Designing a minibinder against the GOLD domain of yeast ERP5

The edge of a beta sheet poses a particular chemical problem. Its backbone can hydrogen-bond to an incoming strand, but that strand must also suit the greasy and charged side chains alongside it. The target here, the GOLD domain of ERP5 from Saccharomyces cerevisiae, presented such an edge. All structures and outcomes below were computed, and none was confirmed by experiment.

Target sequence: TKCFYEHLSRGNLLIGDLDLYVEKDGLFEEDPESSLTITVDETFDNDHRVLNQKNSHTGDVTFTALDTGEHRFCFTPFYSKKSATLRVFIELEI

Starting minibinder, 90 residues: GPLRIRIEILWRISPDGETFVIKIEETRDGLSIDTVIESLPDGLVRAEVRVPGAPRVVVTLDARGNRLNDNLVLWAVRRAEEFAAAAAAQ

Predicted complex (target, then binder):
Amino acid sequence: TKCFYEHLSRGNLLIGDLDLYVEKDGLFEEDPESSLTITVDETFDNDHRVLNQKNSHTGDVTFTALDTGEHRFCFTPFYSKKSATLRVFIELEI
Amino acid sequence: GPLRIRIEILWRISPDGETFVIKIEETRDGLSIDTVIESLPDGLVRAEVRVPGAPRVVVTLDARGNRLNDNLVLWAVRRAEEFAAAAAAQ
């Protein structure tokens, strides 16, 4: 899981695109058995979770901040195998 | 203007742990901040932050079990000028 922190004002809109690829035989490919979860927590309010979105290997996110303060955005990959090489692309606009 | 963040993670996962290289580009109003974060042995992480017109900042951090583990990924970057001295001193 990898996270970042961003200060948002109430009503700020975050729009995001997520993509996950798995390495197979030296090439990165889409794999429907892989997924990427995004979570958002309000760290100023006892880590209150305000978003928990489980996507497939691709997904879109739209989030509007409910309150002003620091938010923690986390991205968690899931894959069926114990060992893997993954490439994750995340593009956000706030 | 809008804040745009692009993240690419190359992530190797195994039962024994993980290694990663994370590239981050953060852009607002013509200012672009670029960060490369690389896993190191023993749970350490190296981050290099580049801001146009400023000296390059390089930080090595323990990524396990503390606020820095919140990752080190992106936000350290945004705070390069605010945290550079403190992070380097720690």
């Amino acid at each position: 899981t990898k996270c970042f922190y961003e200060h948002l004002s109430r009503g700020n809109l975050l729009i995001g695109d997520l993509d996950l690829y798995v390495e197979k035989d030296g090439l990165f490919e889409e794999d429907p058995e892989s997924s990427l979860t995004i979570t958002v927590d309000e760290t100023f309010d006892n880590d209150h979770r305000v978003l928990n979105q489980k996507n497939s290997h691709t997904g879109d996110v739209t989030f509007t901040a409910l309150d002003t303060g620091e938010h923690r955005f986390c991205f968690t990959p899931f894959y069926s195998k114990k060992s893997a090489t993954l490439r994750v692309f995340i593009e956000l606009e706030i | 203007g809008p804040l745009r963040i692009r993240i690419e993670i190359l992530w190797r996962i195994s039962p024994d742990g993980e290694t990663f290289v994370i590239k981050i580009e953060e852009t607002r109003d013509g200012l672009s901040i670029d960060t490369v974060i690389e896993s190191l042995p023993d749970g350490l992480v190296r981050a290099e932050v580049r801001v146009p017109g400023a000296p390059r900042v390089v930080v090595t951090l323990d990524a396990r079990g503390n606020r820095l583990n919140d990752n080190l990924v992106l936000w350290a970057v945004r705070r390069a000028e605010e945290f550079a001295a403190a992070a380097a001193a720690q």

The binder's first strand, from Leu3 to Ile13, ran antiparallel to the target segment from Ala84 to Ile94. Its second strand and a later loop lay near the target's amino terminus.

Trial 1 changed binder Leu3 to Ile, Ile5 to Arg and Trp11 to Phe, and the predicted result for binding was essentially no change. Arg5 formed a salt bridge with target Glu6, but Ile3 lost the packing against target Ile94. The smaller Phe11 ring touched target Val88 instead of Thr1. Gains and losses may have cancelled, and the starting design was retained.

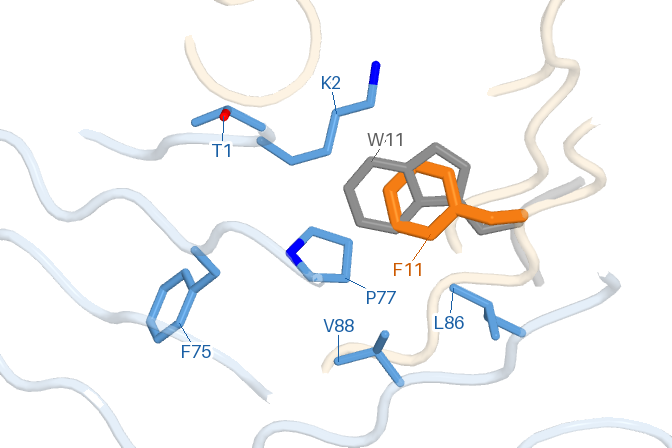
Trp11 to Phe near target Thr1, Lys2, Pro77 and Val88, with the old side chain gray, the new one orange and target residues blue. In every panel, a dashed line is a polar contact in that particular model; the text follows the consensus of the predictions, so the two can differ.

In trial 2, Leu3 to Ile, Trp11 to Phe and Ala54 to Thr were slightly detrimental to predicted binding. Positions 3 and 11 behaved as in trial 1, while loop residue Thr54 made no lasting target contact. The missing Arg5 salt bridge might explain the small difference between the trials. Nothing was kept.

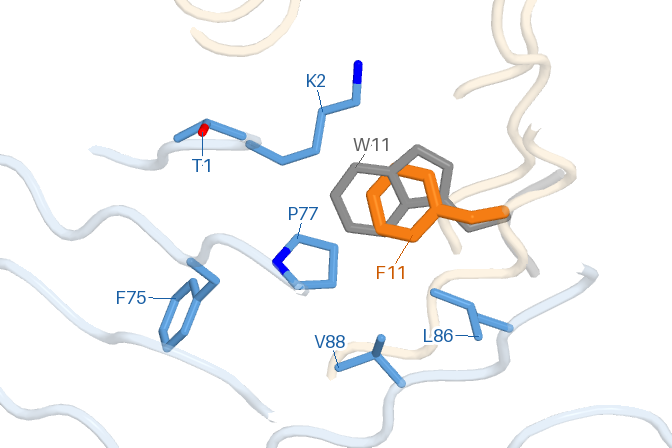
Trp11 to Phe among target Thr1, Lys2, Phe75, Pro77, Leu86 and Val88.

Trial 3 introduced Ser14 to Asp, Arg67 to Pro and Leu68 to Glu, and predicted binding went up. At the end of the first strand, Ser14 had only grazed the target, whereas Asp14, a good hydrogen-bond acceptor, engaged target Ser83. Loop positions 67 and 68 had no steady contact before or after, but nearby Leu72 and Trp75 gained contacts with target Phe4 and Tyr5, respectively. The loop may have settled more favorably, although no substitution could be credited alone. This became the best design so far.

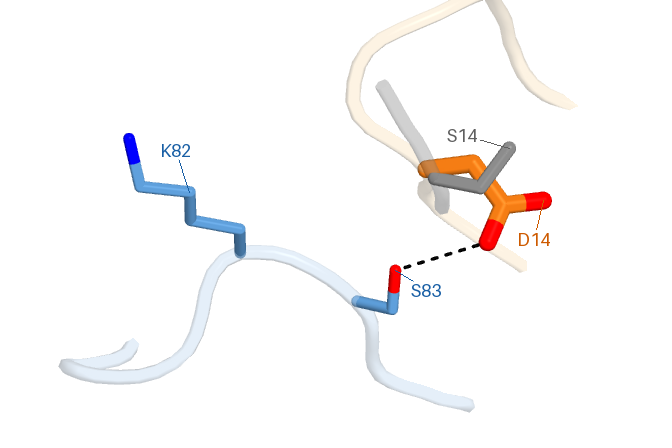
Ser14 to Asp beside target Lys82 and Ser83.

After Ile13 to Pro, Glu68 to Leu and Phe83 to Trp in trial 4, the modelled interface was plausibly less stable. Pro13 touched target Leu86 but lost the backbone hydrogen bond to target Ala84. Proline has no amide hydrogen to donate, so interrupted strand pairing was a likely cause. Neither of the other positions engaged the target, and the set was discarded.

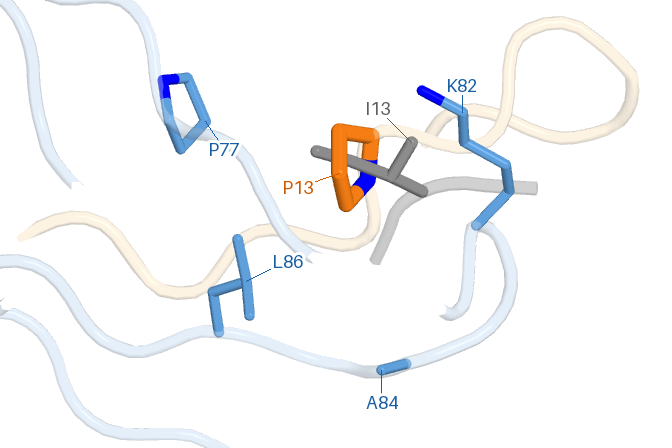
Ile13 to Pro near target Pro77, Lys82, Ala84 and Leu86.

As a result of Ile5 to Arg, Arg28 to Lys and Asn71 to Arg in trial 5, predicted affinity increased slightly. Arg5 took over a salt bridge to target Glu6 from binder position 28, while its long side chain still lay against target Leu92. In the loop, Arg71 exchanged a hydrogen bond to target Tyr5 for a salt bridge with target Glu70. Positive charge appeared to suit these acidic neighbors, and all three substitutions were carried forward.

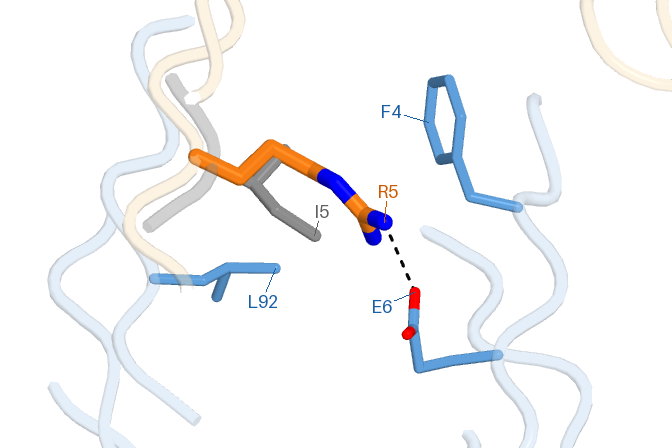
Ile5 to Arg beside target Phe4, Glu6 and Leu92.

For Ile7 to Glu, Arg71 to Tyr and Leu72 to Met in trial 6, the binding prediction was a slight loss. Glu7 kept isoleucine's contacts with target Phe4 and Ile90, but probably paid a price for placing charge among nonpolar groups. Tyr71 replaced the salt bridge to target Glu70 with a hydrogen bond, and Met72 added contact with target Lys2. The set was dropped.

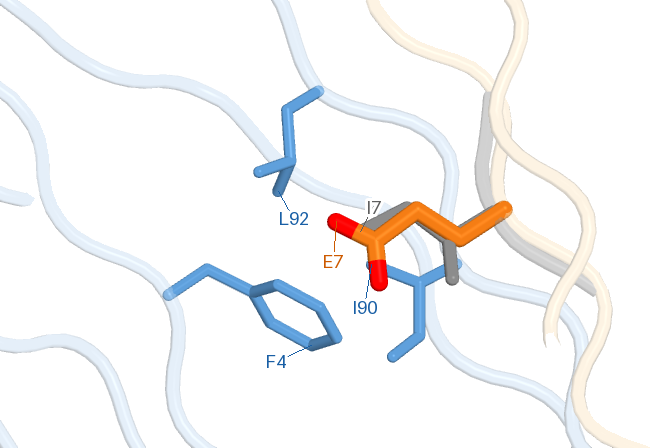
Ile7 to Glu near target Phe4, Ile90 and Leu92.

In trial 7, Leu3 to Ile, Lys23 to Arg and Leu72 to Phe were detrimental to computed binding and were not kept. Ile3 again held its backbone pairing with target Ile94 but lost the packing, perhaps because isoleucine branches closer to the backbone. Phe72 rested against target Lys2 instead of Phe4, giving up a hydrophobic partner. Position 23, in the second strand, stayed out of the interface.

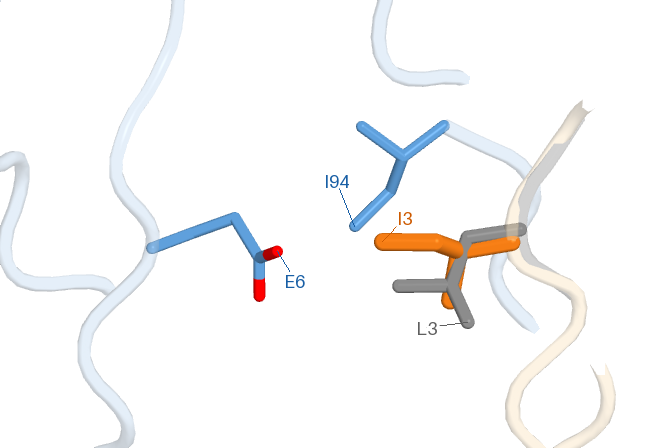
Leu3 to Ile near target Glu6 and Ile94.

Trial 8 brought Arg12 to Tyr, Glu68 to Leu and Leu72 to Met, and predicted binding stayed about level. Position 12 only skimmed the target with either side chain. Leu68 lost the contacts that glutamate had by then acquired with target Cys3 and Tyr5, and Met72 left target Phe4. The contacts did not clearly explain this tolerance, and the best design so far was unchanged.

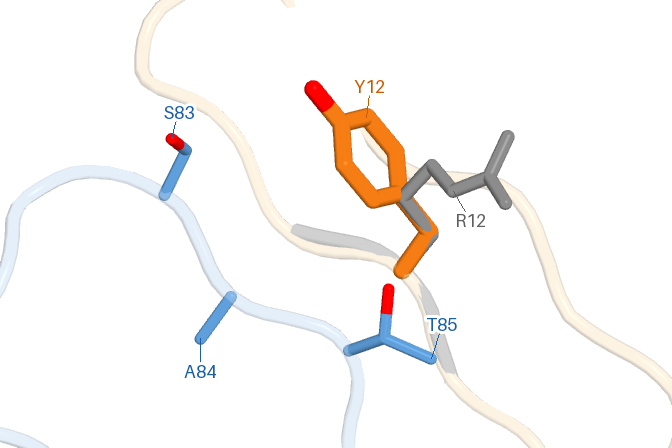
Arg12 to Tyr beside target Ser83, Ala84 and Thr85.

Trial 9 concerned Leu3 to Tyr, Asp14 to Ser and Trp75 to Ile, with the consequence that modelled binding worsened. Tyr3 kept its contact with target Ile94 and added a hydrogen bond to target Glu6. However, Ser14 lost the bond to target Ser83, and Ile75 lost the packing against target Phe4 and Tyr5 along with the bond to the latter's backbone. Isoleucine has neither tryptophan's broad ring nor its side-chain donor, which may have mattered. The set was rejected.

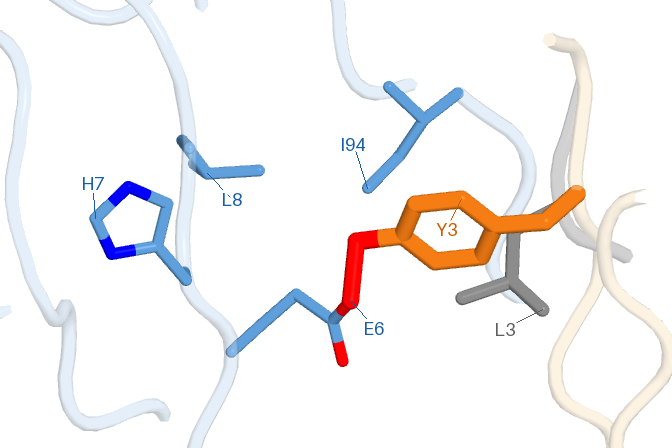
Leu3 to Tyr near target Glu6, His7, Leu8 and Ile94.

Following Trp11 to Phe, Ile13 to Phe and Arg71 to Glu in trial 10, the predicted interface was plausibly less stable. Phe11 lost the contacts with target Thr1, Lys2 and Pro77, although Phe13 gained packing around target Ala84. Glu71 could not maintain the salt bridge with target Glu70, since both were acidic. The losses apparently outweighed the added packing, and nothing was carried forward.

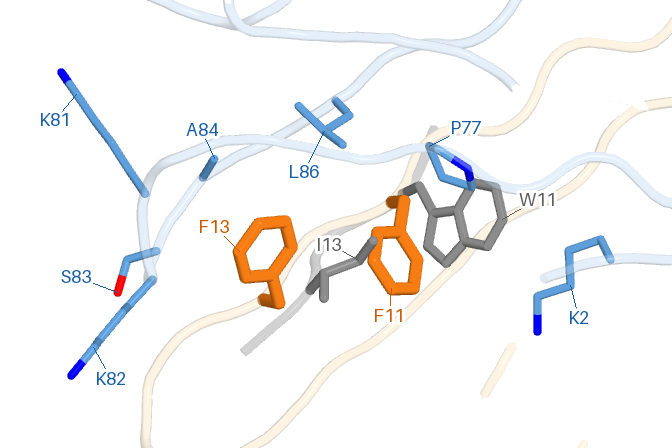
Trp11 to Phe and Ile13 to Phe near target Lys2, Pro77, Lys82, Ala84 and Leu86.

After Arg5 to Ser, Ile7 to Tyr and Ile13 to Tyr in trial 11, the modelled interface was plausibly about as stable as before. Ser5 gave up the salt bridge to target Glu6 and the packing against target Leu92. Tyr7 now reached that leucine, while Tyr13 added packing and a hydrogen bond to the backbone of target Lys81. The rings may have compensated for the lost arginine, but the set was not adopted.

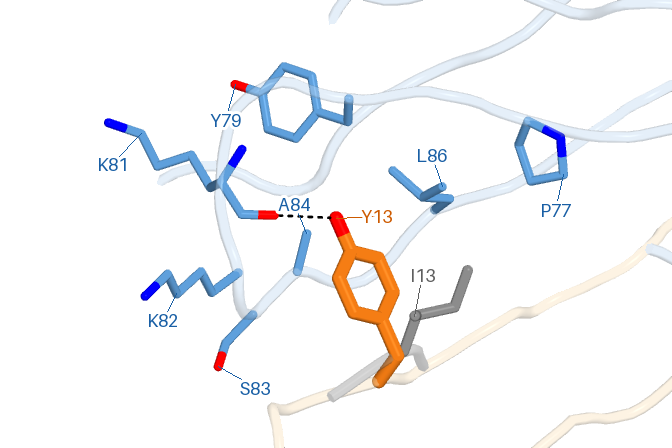
Ile13 to Tyr near target Lys81, Lys82, Ser83, Ala84 and Leu86.

As a result of Leu44 to Arg, Asp70 to Leu and Ala87 to Val in trial 12, computed affinity increased slightly. Position 44 lay in the binder's fourth strand and the others in loops. None touched the target consistently before or after, so the contacts did not explain the gain. This became the best design so far.

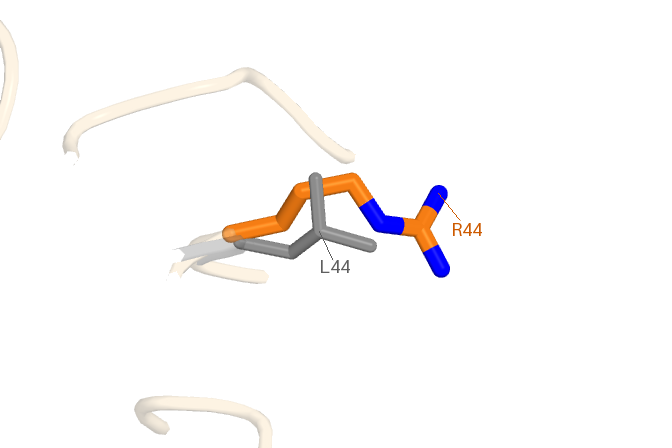
Leu44 to Arg, with no target residue close enough to be drawn.

For Asp16 to Glu, Thr19 to Lys and Val58 to Arg in trial 13, the binding prediction was no appreciable change. These positions, in a loop and the second and fifth strands, remained outside the interface. Elsewhere, binder Arg71 lost its salt bridge to target Glu70 and gained a hydrogen bond to target Tyr5. The substitutions were not kept.

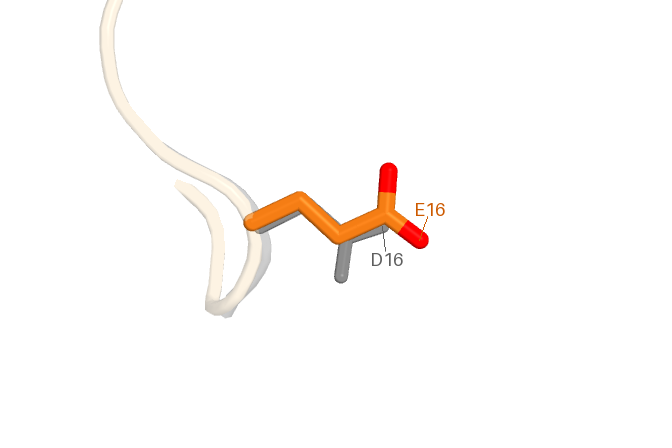
Asp16 to Glu, with no target residue near enough to appear.

In trial 14, Arg5 to Ile, Asp14 to Ser and Glu68 to Leu, each a return to the starting residue, were detrimental to predicted binding. Ile5 lost the salt bridge with target Glu6, which now had the like charge of binder Glu26 close by. Leu68 lost the hydrogen bond to target Tyr5, while position 14 made only glancing contact either way. Poorer polar complementarity was a plausible cause, and the set was discarded.

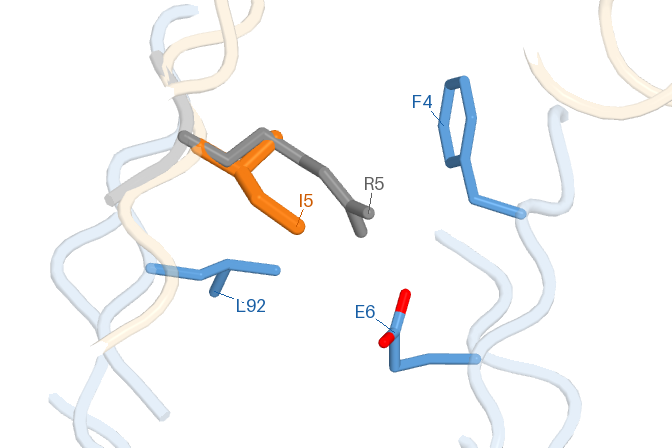
Arg5 to Ile beside target Phe4, Glu6 and Leu92.

The best design overall came from trial 12 and combined the substitutions of trials 3, 5 and 12. Its interface was modelled with confidence, and its predicted binding was far better than that of the start.

Final sequence: GPLRRRIEILWRIDPDGETFVIKIEETKDGLSIDTVIESLPDGRVRAEVRVPGAPRVVVTLDARGNPENLRLVLWAVRRAEEFAAAVAAQ

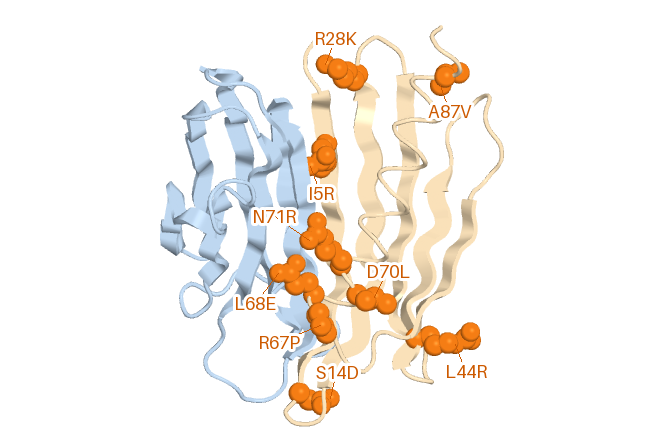
The final complex, with the target pale blue, the binder pale orange and side chains that differ from the start as orange spheres.

The predictions favored a binder with an unbroken strand paired along target Ala84 to Ile94. On that strand they favored Leu3 against target Ile94, a long positive side chain at position 5 for target Glu6, hydrophobic residues at positions 7 and 9 for target Ile90 and Val88, and the large Trp11 ring near target Lys2 and Pro77. In the binder's loop, they favored Glu68 bonded to target Tyr5, Arg71 near target Glu70, and Leu72 and Trp75 covering target Phe4. They disfavored sets containing proline at binder position 13, an acid at 7 or 71, or isoleucine at 75, and no set with Ile3 or Phe11 improved predicted binding. Because the substitutions always came in groups, each of these preferences remained an inference.